The binder covered a largely helical surface of the regulatory protein RecX from a Gammaproteobacteria bacterium, where methionine, leucine and alanine side chains lay beside a cluster of arginines and glutamates. It was a 93-residue minibinder that met this surface with its third and fourth helices.

Target sequence: MAKSGEKIRLSAMNFLARREHSYKEVVFKLRKRFEDSDAQIIEEADRLRSEGLQSDYRMASEYIHFRSKRGVGPKKIKAELRVKGVSARLVEQAFSESGVDWELVLETVIKKKTSQDGFALDTLETKHKVMTFLQKRGFEPDQIRNFIRH

Starting binder: MDVEEIFRLMRELLSLDVKDFEEKRRIAEELKEVVSRALSKNSLDPIEREQYEALYSILKILEGERDEELIKPFRTQLSRILKFLKRRAEERR

The predicted pose of the binder on its target:
Amino acid sequence: MAKSGEKIRLSAMNFLARREHSYKEVVFKLRKRFEDSDAQIIEEADRLRSEGLQSDYRMASEYIHFRSKRGVGPKKIKAELRVKGVSARLVEQAFSESGVDWELVLETVIKKKTSQDGFALDTLETKHKVMTFLQKRGFEPDQIRNFIRH
Amino acid sequence: MDVEEIFRLMRELLSLDVKDFEEKRRIAEELKEVVSRALSKNSLDPIEREQYEALYSILKILEGERDEELIKPFRTQLSRILKFLKRRAEERR
Repeated sequence: MAKSGEKIRLSAMNFLARREHSYKEVVFKLRKRFEDSDAQIIEEADRLRSEGLQSDYRMASEYIHFRSKRGVGPKKIKAELRVKGVSARLVEQAFSESGVDWELVLETVIKKKTSQDGFALDTLETKHKVMTFLQKRGFEPDQIRNFIRH
Repeated sequence: MDVEEIFRLMRELLSLDVKDFEEKRRIAEELKEVVSRALSKNSLDPIEREQYEALYSILKILEGERDEELIKPFRTQLSRILKFLKRRAEERR
């Protein structure tokens, strides 16, 4: 059991070396690699978390940054983090402390959309189309208002 | 505390051959001391503090570790932490 725990720990360290992971992600990946080892998997995941080598907060911070760069809005990112097992409290904390310039992200996404579709934001129809698009990407209505309304 | 001293020591540590165990221990011990001083101050934002705490944990493991297979993933994590902290420092300017 001590030898299998060392292999489980090494495997988890290799996952974490490539990027931050949530606790749920680490356990999931370990279960795929090590059958009949659930007690040891939980023990090693708990140990990594207590050592600070795994952190839901760091994973959330990195994920927010990564998804924002791809033009994904806060509502969708929060939902994705919840699915990945990050608590609602930690999701809100990571967002409040992220430092992401959501106005710049939104501006970039709008410019890309209008350029790709070949229209200007100058009619009710084009403004509504962009608003719908942005809501589907996870932006909140109050964030959109500043760029669509006038 | 000198953020530049931490970066210099991290680069020095990452430049070592994996088998340079005694120099690794020496640098890790020195770096751990500087990081500990940074953690004792109230100047770090929350995500930077998390990164420095992870760095400290890695250094504590690395200073005595001689298993090359275990050293490698920890060195990769150090490299990621260094890149994060350097980007964060540039954003503060």

All structures and effects described here were computed predictions, and none was measured in a laboratory. Each mutant was made from the baseline, meaning the best design up to that point, and compared with it.

## Mutant 1: R87Y

With R87Y, in helix 4, predicted affinity fell. The binder's Arg87 had only grazed target His65, whereas tyrosine rested against it and hydrogen-bonded to target Lys69. Elsewhere, however, binder Glu50 lost its salt bridge to target Arg58, and binder Ile58 left target Leu53. These losses may have outweighed the local gain, and the starting design remained the baseline.

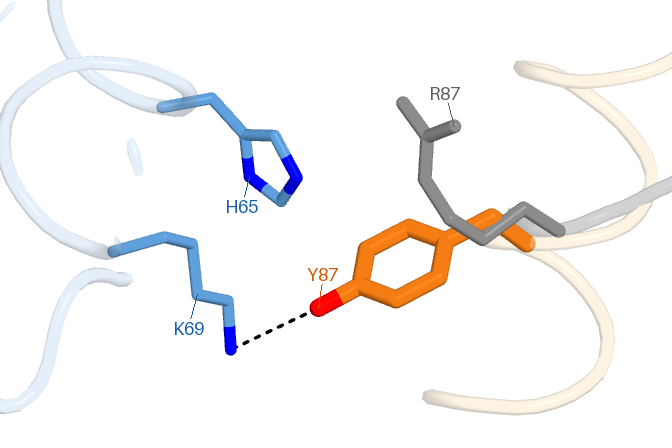
R87Y is shown with the old side chain in gray, the new one in orange, and target His65 and Lys69 in blue. These views use one predicted model apiece and draw its polar contacts as dashes; only those that persist from model to model count as bonds in the text.

## Mutant 2: I47D/R80L

The pair I47D/R80L was predicted to be severely damaging. In helix 3, Ile47 had lain against target Tyr57, Arg58 and Ser61. In helix 4, Arg80 had hydrogen-bonded to the backbone of target Leu16 and formed salt bridges with target Glu20 and Glu62, bonds that a leucine side chain cannot make. The mutant could not be placed reliably on the target, and either mutation may have been responsible.

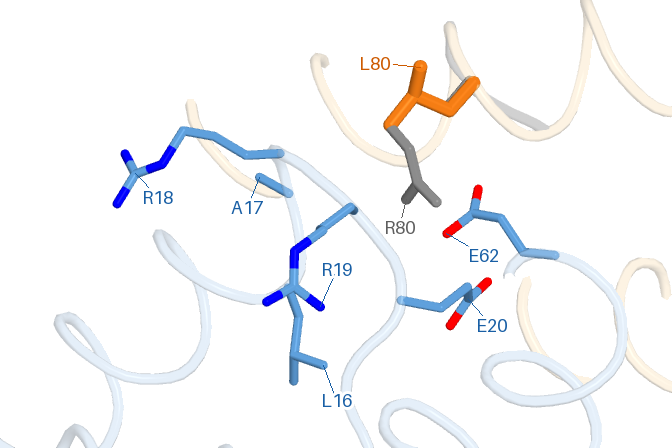
R80L is overlaid on the earlier design's pose, among target Leu16, Arg18, Arg19, Glu20 and Glu62.

## Mutant 3: E50Q/P73A

E50Q/P73A improved the modelled interface and became the baseline. In helix 3, Gln50 stayed against target Tyr57 and Arg58 but gave up the glutamate's salt bridge to Arg58 and hydrogen bond to target Ser55. In helix 4, Ala73 touched target Met13 as proline had. Binder Ala54 and Ser57 gained contacts with target Arg58 and Gly52, respectively. Alanine generally suits a helix better than proline, which lacks a backbone amide hydrogen, but its contribution was not isolated.

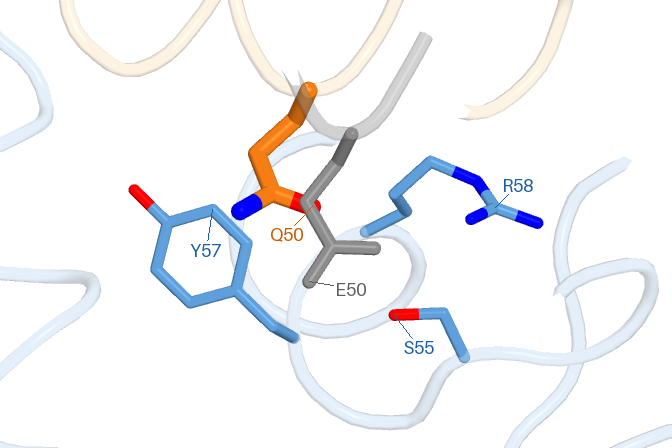
E50Q is shown beside target Ser55, Tyr57 and Arg58.

## Mutant 4: F74Y

F74Y was predicted to destabilize the complex and was not kept. From helix 4, Phe74 had spanned target Met13 and Leu53. Tyrosine retained Met13 and hydrogen-bonded to target Arg9, but lost Leu53. The new bond probably did not repay the cost of fitting a hydroxyl group into a nonpolar patch.

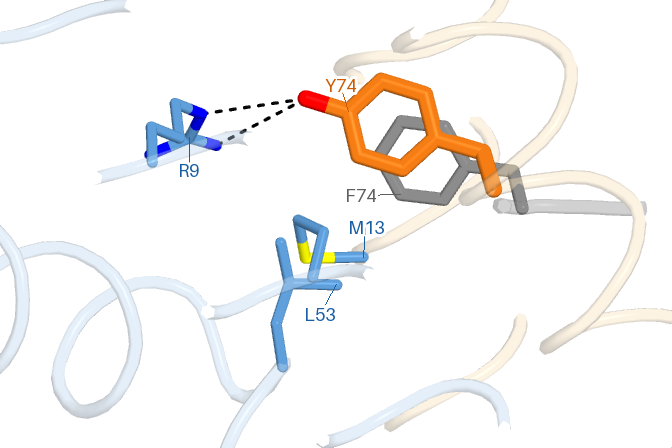
F74Y is shown with target Arg9, Met13 and Leu53.

## Mutant 5: I47F

Predicted affinity was essentially unchanged by I47F, so the baseline stood. Binder Ile47 by now lay against target Ser98, and phenylalanine kept that contact while also reaching target His65. There appeared to be room for a ring, though it brought no clear benefit.

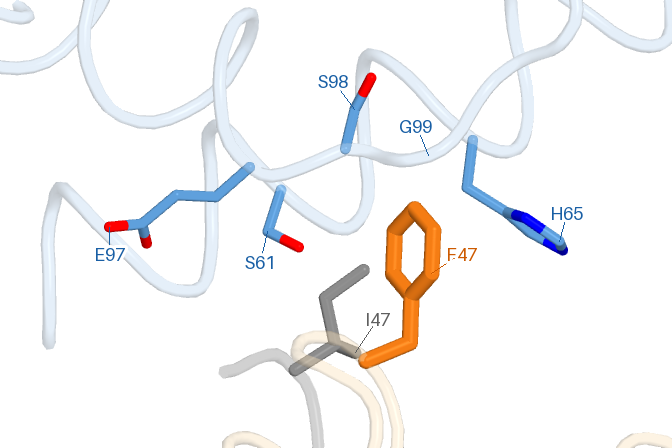
I47F is shown near target Ser61, His65, Glu97, Ser98 and Gly99.

## Mutant 6: F74H

With F74H, the modelled interface deteriorated sharply. Like tyrosine, histidine kept the contact with target Met13 and lost the one with target Leu53. Both results suggested that this position needed a nonpolar side chain able to touch the two together, and that an aromatic ring alone was insufficient.

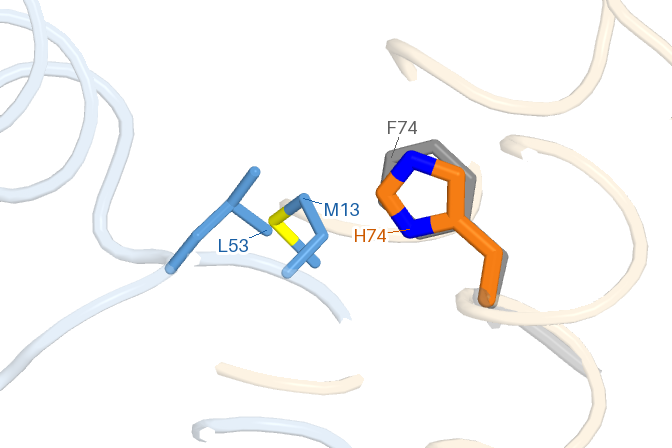
F74H is shown with target Met13 and Leu53.

## Mutant 7: E69Y/Q77L

The helix 4 pair E69Y/Q77L was predicted to destabilize the complex strongly. Binder Glu69 had rested on target Leu10, which tyrosine scarcely reached. Leu77 kept the glutamine's contact with target Ala17 and added target Leu16. Meanwhile, binder Leu70 lost target Met13, and binder Asp67 approached the like-charged target Glu6. Poorer seating of this end of the helix was a plausible cause, though neither mutation could be singled out.

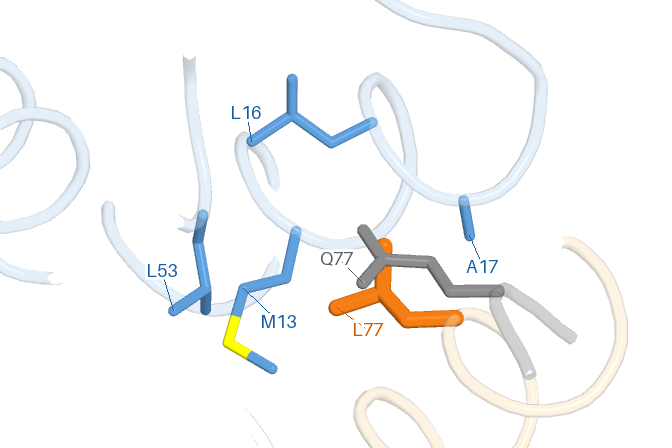
Q77L is shown among target Met13, Leu16, Ala17 and Leu53.

## Mutant 8: I58M/R80Y

Predicted affinity fell steeply with I58M/R80Y, and no dependable binding arrangement emerged. Ile58, in helix 3, had only brushed target Leu53, whereas binder Arg80 had bonded to the backbone of target Ala17 and paired with target Glu62. Losing the arginine seemed the likelier cause, although, as before, a second mutation accompanied it.

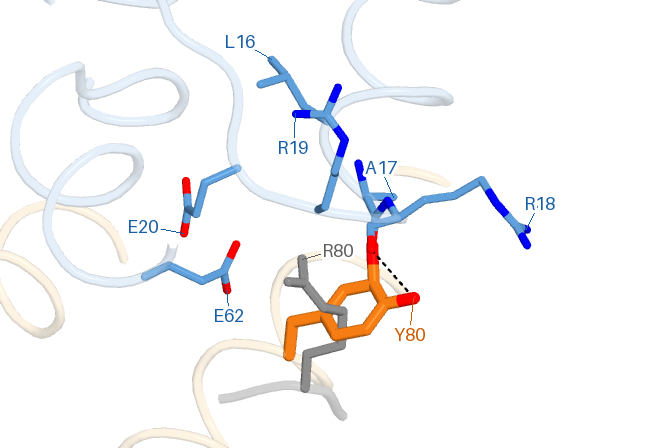
R80Y is shown with target Leu16, Ala17, Arg18, Arg19, Glu20 and Glu62.

## Mutant 9: Q50E/E69T

Q50E/E69T was predicted to be highly damaging. Binder residue 50 still lay against target Tyr57 and Arg58, without recovering its original salt bridge, and residue 69 still touched target Leu10. The contacts therefore explained little. An unpaired charge or threonine's weak preference for helices may have contributed.

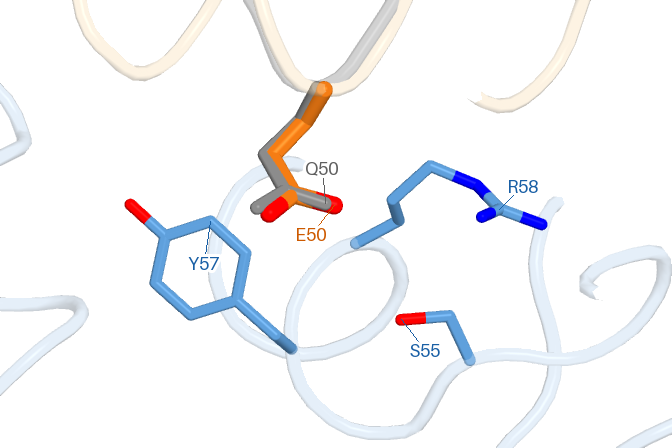
Q50E is shown beside target Ser55, Tyr57 and Arg58.

## Mutant 10: L70V

The single mutation L70V made the modelled interface deteriorate greatly. From helix 4, Leu70 had touched both Leu10 and Met13 of the target, but the valine mutant's placement was uncertain. Valine is shorter and branches next to the backbone, so it may have lacked the reach or suited the helix poorly.

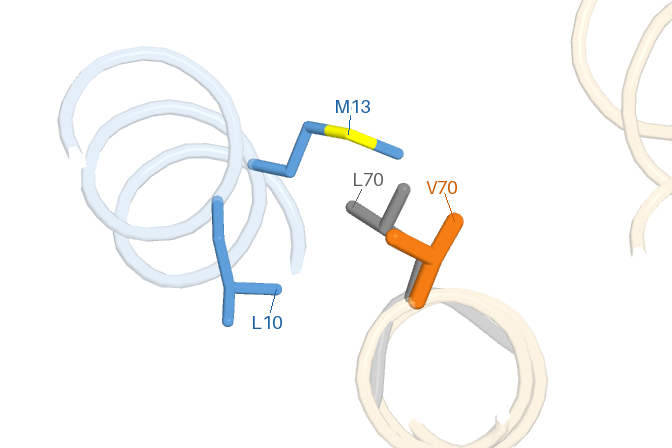
L70V is shown with target Leu10 and Met13.

## Mutant 11: I47F/L70H/Q77M/F84N

Predicted affinity rose with I47F/L70H/Q77M/F84N, and all four mutations entered the baseline. Where binder Gln77 had touched target Ala17, the flexible, nonpolar Met77 lay across target Met13, Leu16 and Ala17. Binder His70 preserved the leucine's contacts with target Leu10 and Met13, while Phe47 and Asn84, the latter in helix 4, had no persistent partner. Broader packing by methionine was an attractive explanation, but it was never tested alone.

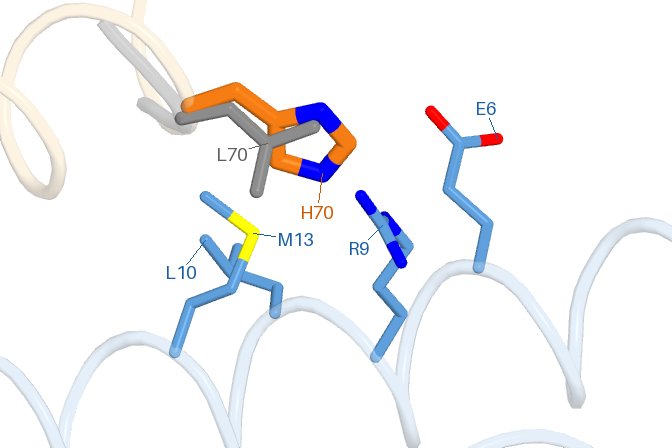
L70H is shown near target Glu6, Arg9, Leu10 and Met13.

## Mutant 12: H70L/F74L/T76K/K86E

H70L/F74L/T76K/K86E, all in helix 4, was predicted to be tolerated without gain, leaving the baseline in place. Binder Leu70 and Lys76 kept their predecessors' partners, and position 86 still made no lasting contact. Leu74 touched both Met13 and Leu53 of the target, supporting the inference that nonpolar contact mattered more there than aromaticity.

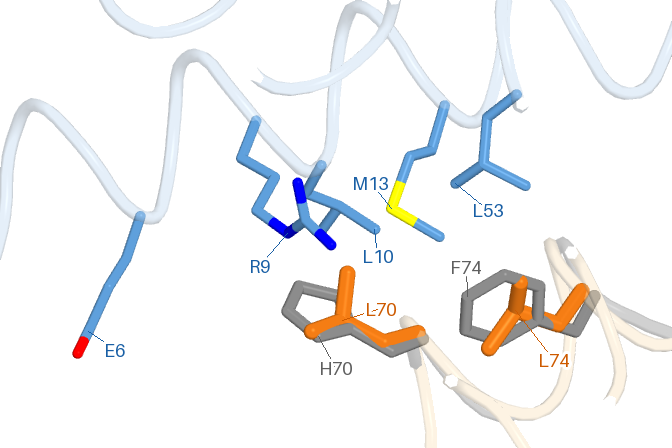
H70L and F74L are shown with target Glu6, Arg9, Leu10, Met13 and Leu53.

## Mutant 13: I61V

I61V, in helix 3, was predicted to be advantageous and was carried forward. Valine touched target Glu51 and Leu53 just as isoleucine had, and binder Asp67 no longer sat close to target Glu6. The smaller side chain may have allowed a shift that eased this repulsion, but its own contacts did not explain the gain.

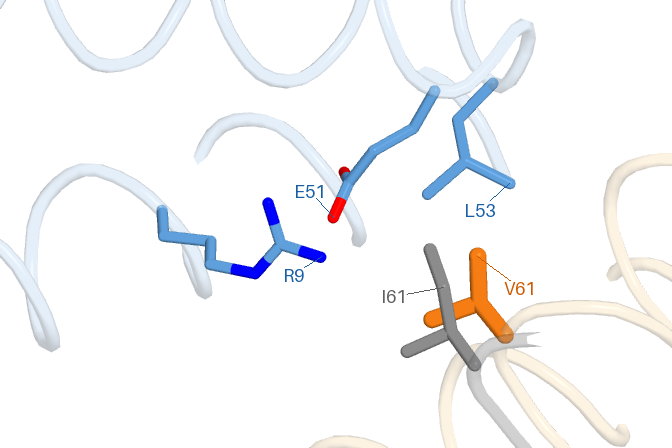
I61V is shown beside target Arg9, Glu51 and Leu53.

## Mutant 14: Q50Y/E69Q/T76Y/R80F

The modelled interface deteriorated with Q50Y/E69Q/T76Y/R80F. Binder Tyr50 traded a hydrogen bond to the backbone of target Arg58 for one to target Glu62, while positions 69 and 76 kept their partners. Phe80 lay on target Ala17 and Arg18, but lost the arginine's salt bridge to Glu62 and its hydrogen bonds to the target backbone. Aromatic packing probably could not replace those polar links, although the other mutations may have shared in the loss.

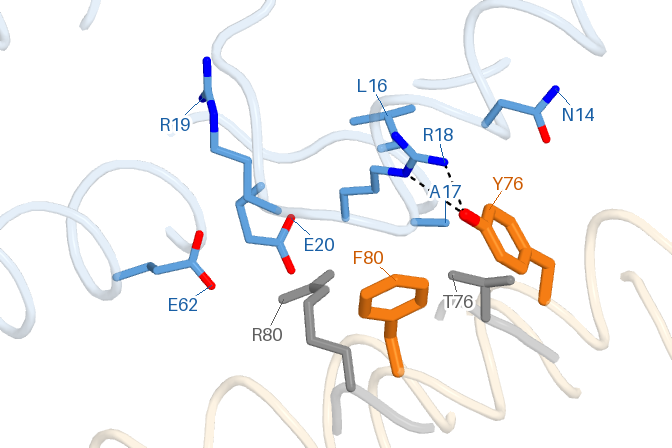
R80F and T76Y are shown with target Asn14, Leu16, Ala17, Arg18, Arg19, Glu20 and Glu62.

## Mutant 15: A54M

A54M, in helix 3, lowered predicted affinity. Methionine kept the alanine's contact with target Arg58 and added target Leu53. Along the same helix, however, Pro46 lost target Ser98, and Phe47 lost contacts it had by then formed with target His65 and Phe66. The added bulk may have levered that end away.

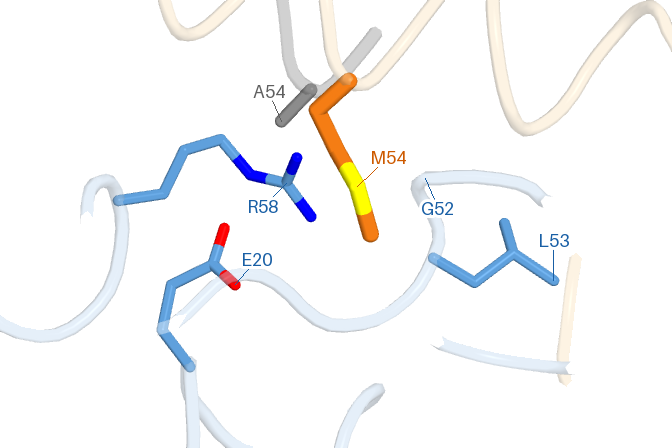
A54M is shown among target Glu20, Gly52, Leu53 and Arg58.

## The final design

The best design was mutant 13, which carried I47F/E50Q/I61V/L70H/P73A/Q77M/F84N. Its interface was modelled with confidence and was predicted to be far better than that of the starting design.

Final binder: MDVEEIFRLMRELLSLDVKDFEEKRRIAEELKEVVSRALSKNSLDPFERQQYEALYSILKVLEGERDEEHIKAFRTMLSRILKNLKRRAEERR

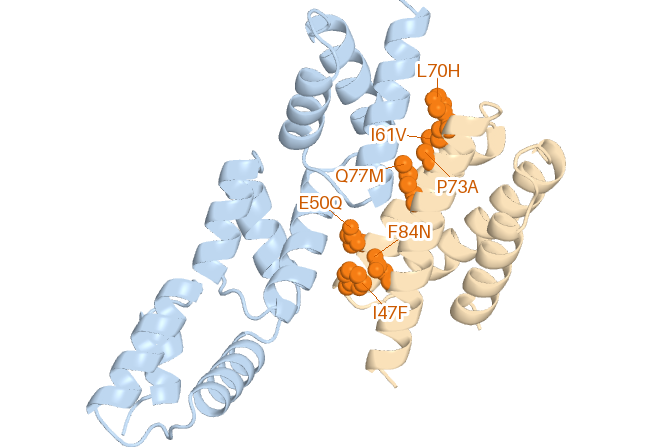
The whole final complex is shown with the target in pale blue, the binder in pale orange, and side chains that differ from the start as orange spheres.

## What the predictions favored

On helix 4, the predictions favored close packing over target Leu10, Met13, Leu16, Ala17 and Leu53. This meant leucine or histidine at binder position 70 and a nonpolar residue at 74, either phenylalanine or, in one combination, leucine. Ala73 and Met77 completed the patch, each having arrived within a favorable group. Beside it, Arg80 linked the target backbone to target Glu62, and every mutant lacking it fared worse, though none removed it alone.

On helix 3, the preferred designs had neutral Gln50 and small Ala54 against target Arg58, and Val61 against target Glu51 and Leu53. Position 47 accepted isoleucine or phenylalanine.

The predictions argued against polar rings at binder position 74, valine at 70, methionine at 54, tyrosine at 87 and replacement of Arg80. An added contact was often a poor bargain when established packing was lost with it.